Nanobody swaps against a MafI family immunity protein

The target is a MafI family immunity protein from Pseudonocardiaceae.

Target sequence: MSVESMRIIMNGLVDRLHPGLPGSALGDVLDQLIYLTDDNGSDLLQVCREWIRGSDLRRADAALSLSEVFLFNTREDLEAELGAAADRWPELAPRVAKILNDWDRIQPD

Starting nanobody, numbered sequentially along the chain: QVQLVESGGGLVQAGGSLRLSCAASGFTSEDYPMAWFRRAPGKEREFVAAIGRSSRYLFYTDSVKGRFTISRDHAKNTVSLQMNSLRPEDTAVYYCAALGLGLYGREPEDYDYWGQGTRVTVSA

This is the structural model for those sequences.
Amino acid sequence: MSVESMRIIMNGLVDRLHPGLPGSALGDVLDQLIYLTDDNGSDLLQVCREWIRGSDLRRADAALSLSEVFLFNTREDLEAELGAAADRWPELAPRVAKILNDWDRIQPD
Amino acid sequence: QVQLVESGGGLVQAGGSLRLSCAASGFTSEDYPMAWFRRAPGKEREFVAAIGRSSRYLFYTDSVKGRFTISRDHAKNTVSLQMNSLRPEDTAVYYCAALGLGLYGREPEDYDYWGQGTRVTVSA
Repeated sequence: MSVESMRIIMNGLVDRLHPGLPGSALGDVLDQLIYLTDDNGSDLLQVCREWIRGSDLRRADAALSLSEVFLFNTREDLEAELGAAADRWPELAPRVAKILNDWDRIQPD
Repeated sequence: QVQLVESGGGLVQAGGSLRLSCAASGFTSEDYPMAWFRRAPGKEREFVAAIGRSSRYLFYTDSVKGRFTISRDHAKNTVSLQMNSLRPEDTAVYYCAALGLGLYGREPEDYDYWGQGTRVTVSA
């Protein structure tokens, strides 16, 4: 499975989402796909990163709804990338703050 | 300091049951995906089961599906593996593992924290 395949699938999910629902309604579906795909969610995570960097609120909202993994592998990248999304869409700022707080809280003692 | 301590291993006859527990300290077990691996005599560690951070996402290697159940007890900060209908080929040292902030995986190299293991012997 290539990242292009996963991109087509994930865009299809957003395009078929009921128009009255926010992108975050896809959260549980995306979380589950991390565990069900043959690359352990690697291509899915790449697409979510593209969505965070993109221009579509609904896709960014969906990507930020992931709860099983963090979208970026360092605190610096997570803060920079998600912060830029919160600057573009202030309504996402509380979710971004929660994600950063979760990163800081779960560090081992 | 992160520590994982397995318990509940022992000797059991084929068809029997055991419940393994993994006590976590130094972190909250629901903040990390967690897994059980096993190492049979003369073999490499192999994936047995995993539980996601939310405890709603459970995964099993094919040979244990329907027989083993992974679960989490938030109050005790433990992850358990209920093993039913045990077979001699389930004989192994069972290890509890926790994934750090990376992606879920089924290889031992994907997990950051490990217990010392608990021995399970299933006699014919």

All structures and binding outcomes here are computed predictions, not measurements.

Step 1. In the binder, G26 grazes target P108 and D109, while Y57 hydrogen-bonds to the target's D28 backbone and lies against its D31, Q32, Y35 and E68. Is G26→M/Y57→K a gain, a loss or neutral for binding? Result: A large predicted loss against the starting design. The variant cannot be placed reliably on the target, and this pairing alone cannot show which swap is responsible.

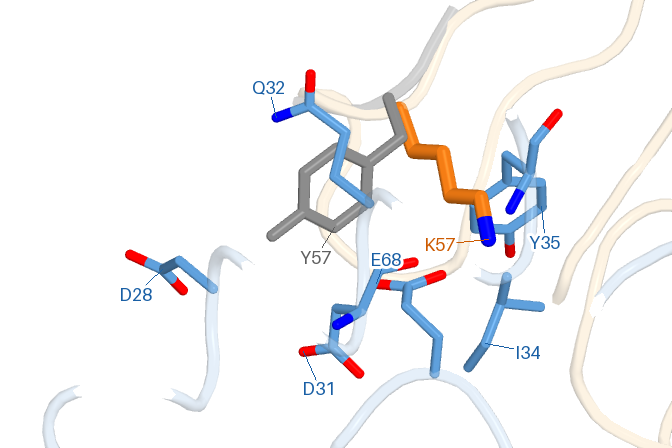
Y57→K laid onto the earlier design's pose, with the old side chain gray, the new one orange, and target D28, D31, Q32, Y35 and E68 blue. Each close-up shows one of several predicted models, with close polar atoms joined by dashes; only those that persist from model to model count as bonds in the text.

Step 2. Does Y57→K alone, removing that same ring from beside target Q32 and Y35, leave binding intact? Result: No, predicted binding is severely impaired. Again no dependable pose emerges. This swap is enough to do the damage, probably because a flexible, charged lysine cannot replace a broad aromatic surface.

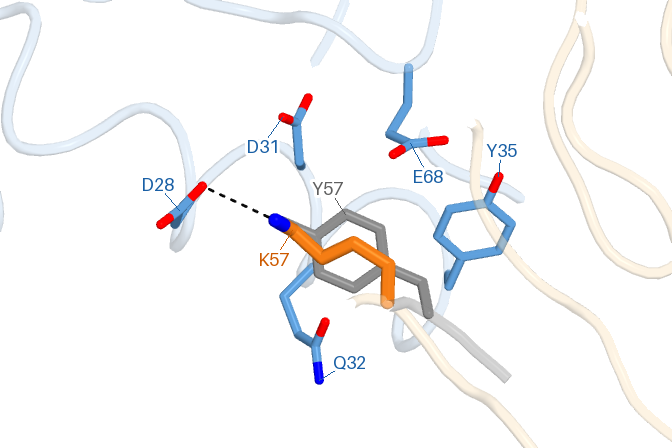
Y57→K with target D28, D31, Q32, Y35 and E68.

Step 3. Binder Y32 and Y57 hydrogen-bond to the target backbone at I106 and D28, respectively. Is Y32→H/Y57→F a good idea or a bad one? Result: A good idea; predicted affinity rises, and both swaps are carried forward. Both bonds disappear, as does one from binder S54 to target E68. H32 only brushes I106, while F57 keeps the ring's packing and binder L103 reaches target N40. The hydroxyl at 57 appears dispensable, but neither swap can be credited alone.

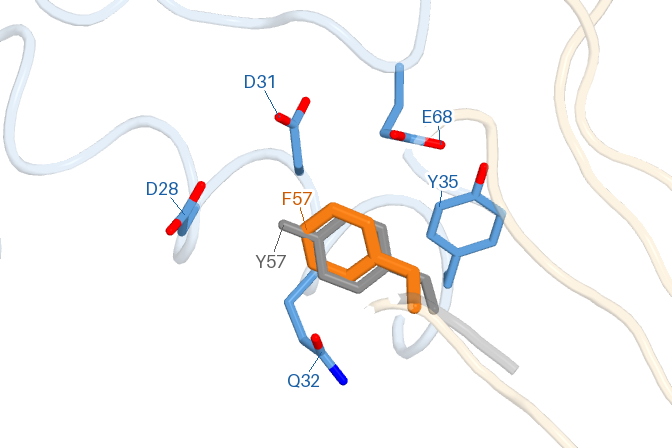
Y57→F with target D28, D31, Q32, Y35 and E68.

Step 4. Binder G52, in CDR2, lightly touches target Y35 and E68. Claim: G52→F beats the best design so far. Agree or disagree? Result: Disagree; it is predicted to bind far worse. The new ring rests against both residues, but binder L103 and Y104 lose contacts with target N40. Bulk here may shift the nanobody enough to loosen CDR3.

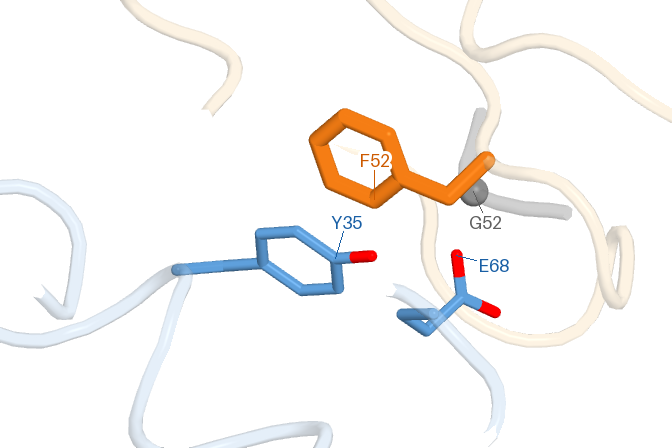
G52→F with target Y35 and E68.

Step 5. Binder F57 and Y104 both meet target Y35, and the Y104 backbone hydrogen-bonds to target N40. How does F57→Y/Y104→I stack up against the best design so far? Result: Far behind it in predicted binding. Y57 regains its bond to the target's D28 backbone, while I104 still meets Y35 but lacks the N40 bond. A branched residue may suit this part of CDR3 poorly, though its effect is not isolated.

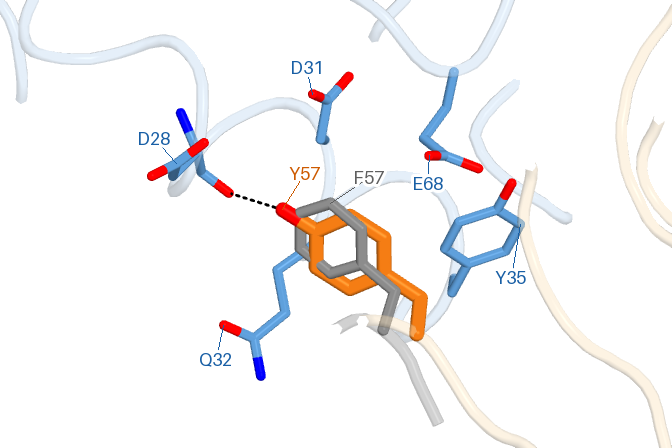
F57→Y with target D28, D31, Q32, Y35 and E68.

Step 6. Binder G105, in CDR3, just reaches target N40. Does G105→H count as a gain, a loss or neutral? Result: A loss in modelled binding. Histidine settles against N40, and binder F59 adds contact with target Q32. These added contacts do not explain the drop; the loop may need glycine's backbone freedom.

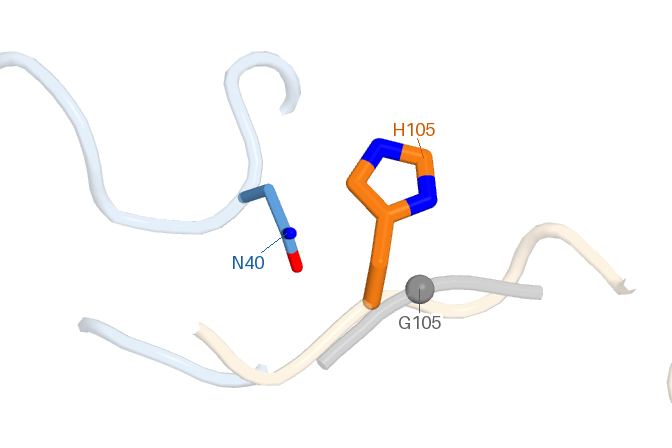
G105→H with target N40.

Step 7. Binder L101, in CDR3, leans on the rings of target F70 and W103. Does L101→R leave binding intact? Result: Yes, predicted binding is essentially untouched, and the swap is not kept. Arginine retains both contacts, reaches target P108 and hydrogen-bonds to the target backbone at W103 and I106. Its long stem probably stands in for leucine, while the cost of burying a charge may cancel the new bonds.

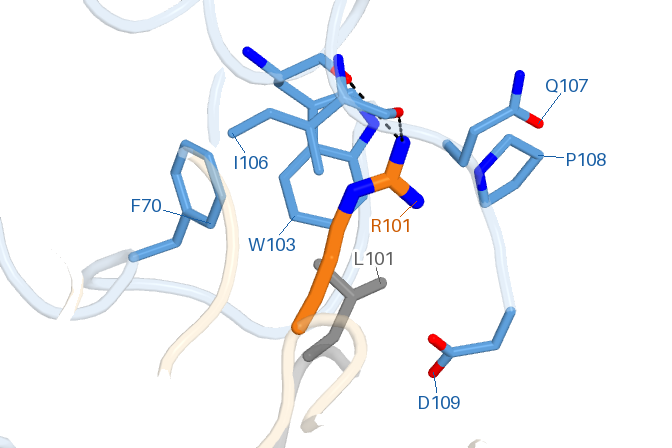
L101→R with target F70, W103, I106 and P108.

Step 8. Binder L103 nestles against target N40, S42 and L45, with G105 also skimming N40. Is L103→P/G105→S a good idea or a bad one? Result: A bad idea; predicted binding drops sharply. No trustworthy pose is found. Losing leucine's reach, restricting the loop's backbone, or both could be responsible.

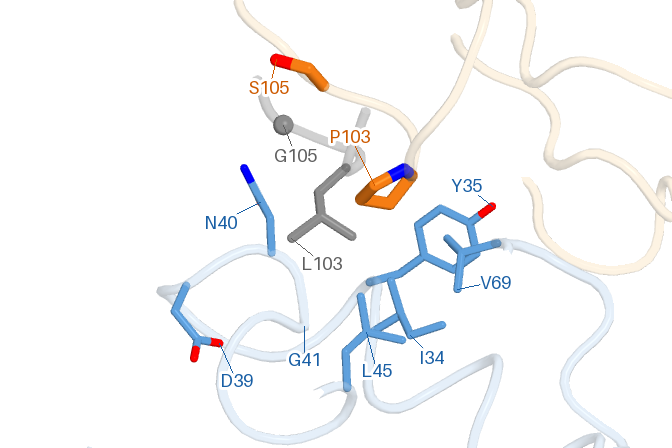
L103→P/G105→S with target I34, Y35, N40, L45 and V69.

Step 9. Binder Y113, at the end of CDR3, makes glancing contact with target P108. Claim: Y113→W improves on the best design so far. Agree or disagree? Result: Agree, it is predicted to bind better and is carried forward. W113 has no lasting target contact, but the binder's G100 backbone now hydrogen-bonds to target Q107. Binder L101 trades target F70 for N73, and L103 leaves target N40. The benefit seems indirect, perhaps from repositioning the loop.

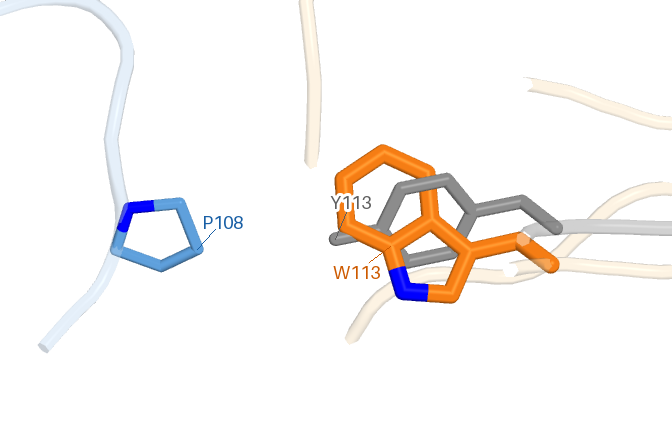
Y113→W with target P108.

Step 10. Binder R53, in CDR2, hydrogen-bonds to the target's S67 backbone, rests on target E68 and bonds to it through its own backbone. It also lies near the like charge of target R105. How does R53→Y compare with the best design so far? Result: Far behind in computed binding. The variant has no reliable pose, suggesting that arginine's fit matters more than any repulsion from R105.

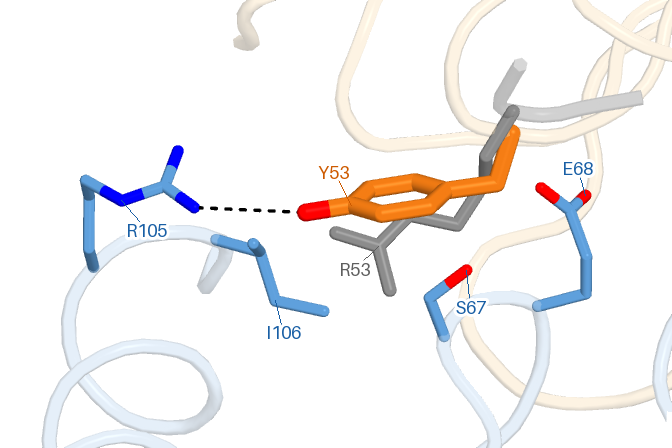
R53→Y with target S67, E68, R105 and I106.

Step 11. With W113 now in the binder, G105 still only grazes target N40. Is G105→H a gain, a loss or neutral in this setting? Result: A predicted loss again. Histidine both touches and hydrogen-bonds to N40, but binder G100 loses its bond to target Q107, and L101 slips from target N73 back to F70. The local bond may come at the expense of the loop's overall fit.

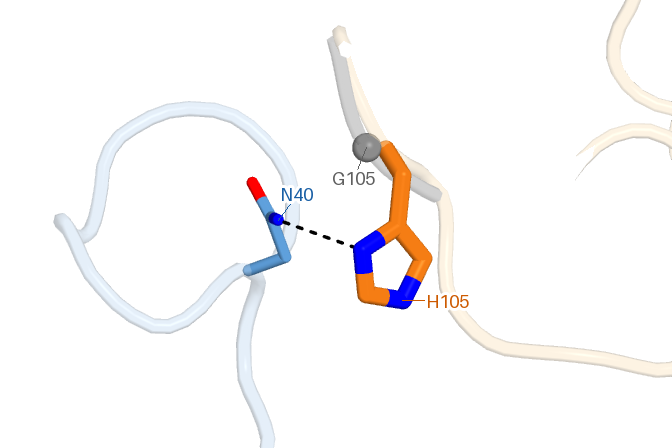
G105→H with target N40.

Step 12. The binder's D31 forms a salt bridge with target R105 and touches I106, while its L101 contacts target N73, W103 and Q107. Does D31→L/L101→V leave binding intact? Result: No, it weakens predicted binding. L31 keeps the I106 contact but cannot form the bridge, and V101 sits against target F70 and W103. Binder G100 also loses its bond to Q107. Either the missing charge or the shorter side chain could account for the decline.

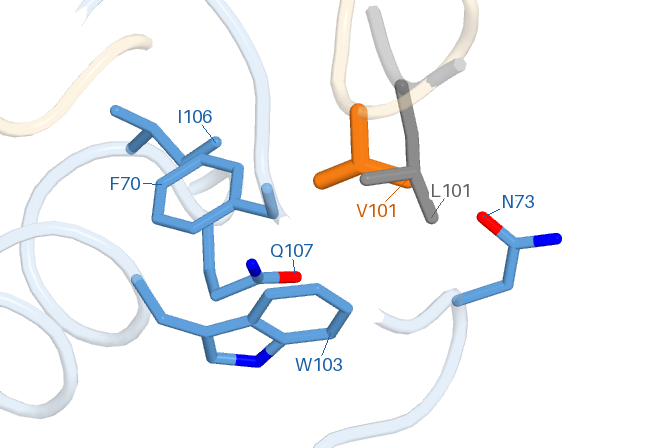
L101→V with target F70, N73, W103, I106 and Q107.

Step 13. Binder F59 lies against target Y35 and L36, and binder G102 brushes target V69 and N73. Is F59→W/G102→L a good idea or a bad one? Result: A bad idea; expected affinity falls steeply. W59 adds target Q32 and L102 presses on N73, but binder G100, L101 and L103 lose contacts with target Q107, N73 and S42, respectively. Leucine may displace its loop neighbours, although tryptophan could share the blame.

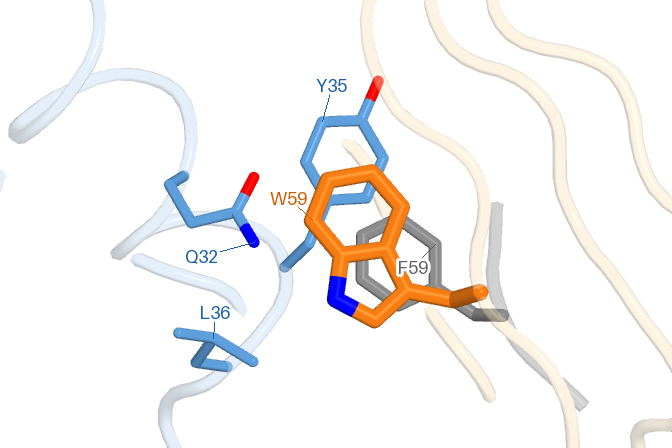
F59→W with target Q32, Y35 and L36.

Step 14. Binder G52 skims target Y35 and E68, both of which F57 also contacts. Claim: G52→S/F57→Y outdoes the best design so far. Agree or disagree? Result: Disagree; modelled binding is far worse. The swapped residues keep much the same contacts, but the backbones of binder R53 and S54 lose their bonds to E68, and G100 loses its bond to target Q107. New bonds elsewhere do not appear to compensate. Even serine may disturb CDR2, though the two swaps are not separated.

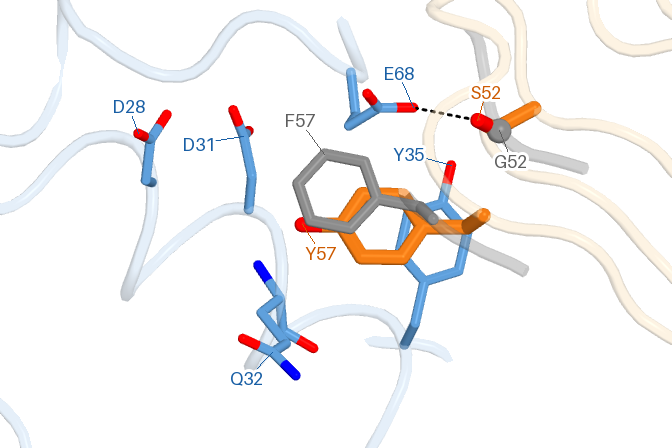
G52→S/F57→Y with target D28, D31, Q32, Y35 and E68.

Step 15. Binder P33, in CDR1, makes faint contact with target Y35. Where does P33→I stand against the best design so far? Result: Behind it in predicted binding. Isoleucine makes fuller contact with Y35, but binder G100 releases target Q107, and L101 moves from target N73 to F70. Proline's compact, rigid shape may help the loops sit together.

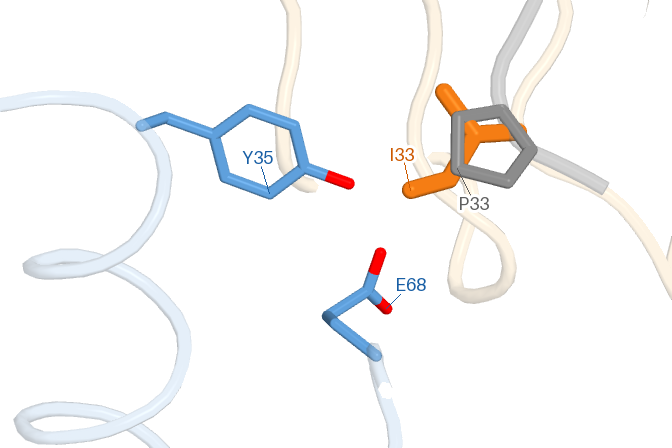
P33→I with target Y35 and E68.

Step 16. Binder G102 lies at the fringe of target V69 and N73, and G105 at that of target N40. Is G102→I/G105→T a gain, a loss or neutral? Result: A large predicted loss. I102 merely grazes V69, as T105 does N40, while binder G100 and L101 lose their links to target Q107 and N73, respectively. Branched side chains probably restrict a loop shape that the glycines allow, but either swap could dominate.

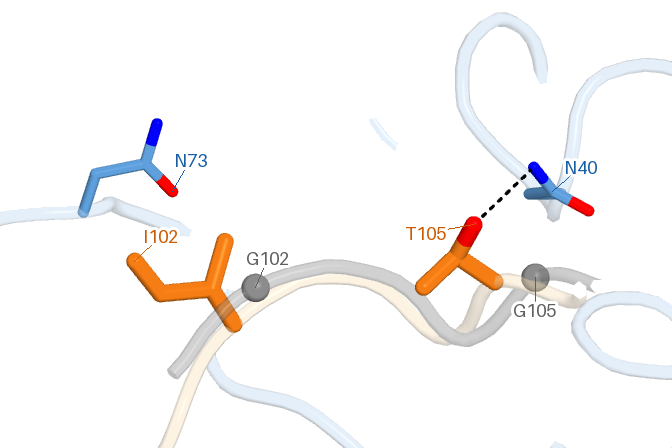
G102→I/G105→T with target N40 and N73.

Step 17. Binder L101 sits against target N73, W103 and Q107, while binder D110 has no consistent partner on the target. Does L101→I/D110→E leave binding intact? Result: No, computed binding suffers badly. I101 meets target F70 and W103, E110 just reaches target N40, and binder G100 loses its bond to Q107. Branching near the backbone may fit poorly at 101, as with valine, but both were tried only alongside other swaps.

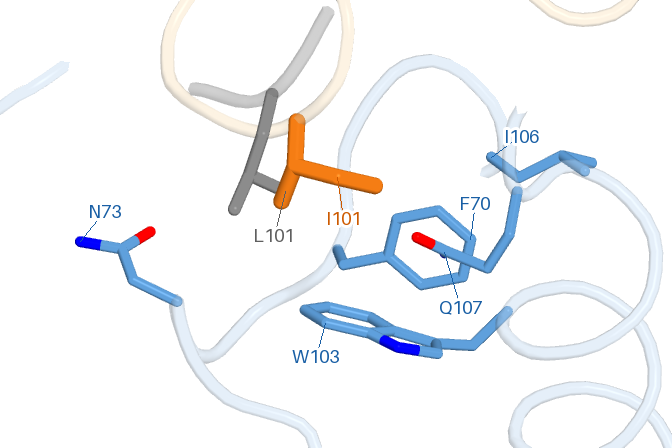
L101→I with target F70, N73, W103, I106 and Q107.

Step 18. Binder R53 holds target S67 and E68, and binder F59 covers target Y35 and L36. Is R53→Y/F59→E a good idea or a bad one? Result: A bad idea; predicted binding plunges. No credible pose remains. R53→Y did this alone, so the cost of putting a negative charge on the hydrophobic patch cannot be judged.

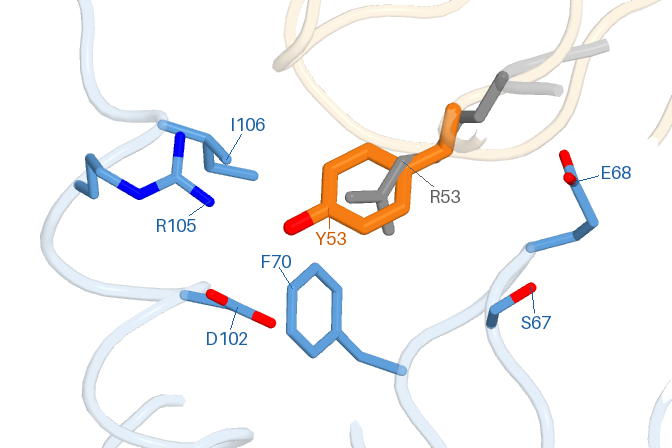
R53→Y with target S67, E68, F70, R105 and I106.

Step 19. Binder Y104, in CDR3, rests against target Y35. Claim: Y104→P surpasses the best design so far. Agree or disagree? Result: Agree, it is predicted to bind far better and is kept. Proline fits against both I34 and Y35 of the target. Binder L103 regains target N40, D110 hydrogen-bonds to that same residue, and F57 trades target Y35 for D28. Proline may hold the loop in a favorable bend while supplying a compact hydrophobic surface; isoleucine, in step 5, could not fix the backbone in that way.

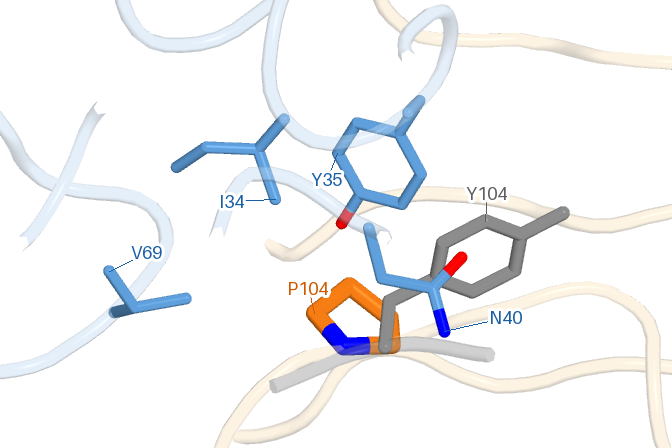
Y104→P with target I34, Y35, N40 and V69.

The best design overall carries Y32→H/Y57→F/Y104→P/Y113→W. It has a confidently modelled interface and is predicted to bind far better than the start.

Final sequence: QVQLVESGGGLVQAGGSLRLSCAASGFTSEDHPMAWFRRAPGKEREFVAAIGRSSRFLFYTDSVKGRFTISRDHAKNTVSLQMNSLRPEDTAVYYCAALGLGLPGREPEDYDWWGQGTRVTVSA

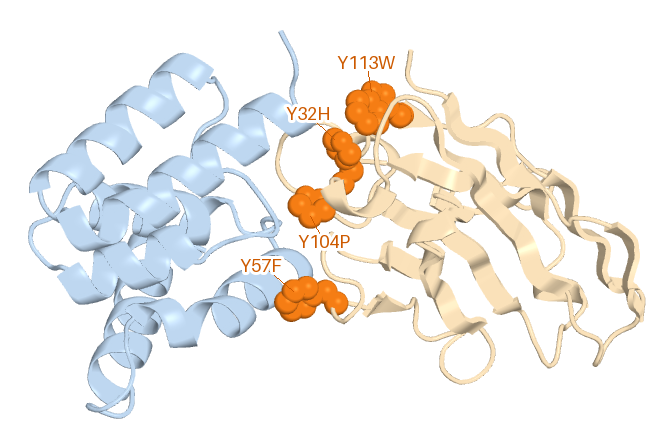
The whole final complex, with the target pale blue, the binder pale orange and the side chains that differ from the start as orange spheres.

What does this target want from a binder? In CDR2, the predictions favor an aromatic ring at 57, against target D28, D31, Q32 and E68, and arginine at 53, beside target S67 and E68. The favored design also keeps F59 on target Y35 and L36, along with salt bridges from binder R56 to target D28 and from binder D31 to target R105, though none of these three was tested alone.

In CDR3, the predictions favor proline at 104 against target I34 and Y35, next to a leucine at 103 that reaches target N40, S42, L45 and V69. Position 101 accepts leucine or arginine against target W103. Tryptophan at 113 seems to help indirectly, and comes with a bond from the binder's G100 backbone to target Q107 that many less favored variants lose.

The predictions argue against lysine at binder position 57, tyrosine at 53, isoleucine at 33, phenylalanine at 52 and histidine at 105. Paired swaps also cast doubt on valine or isoleucine at 101 and on other replacements for the glycines at 52, 102 and 105. Enlarging these small residues often adds a local contact while predicted binding falls, so preserving loop shape appears to matter more than filling every gap.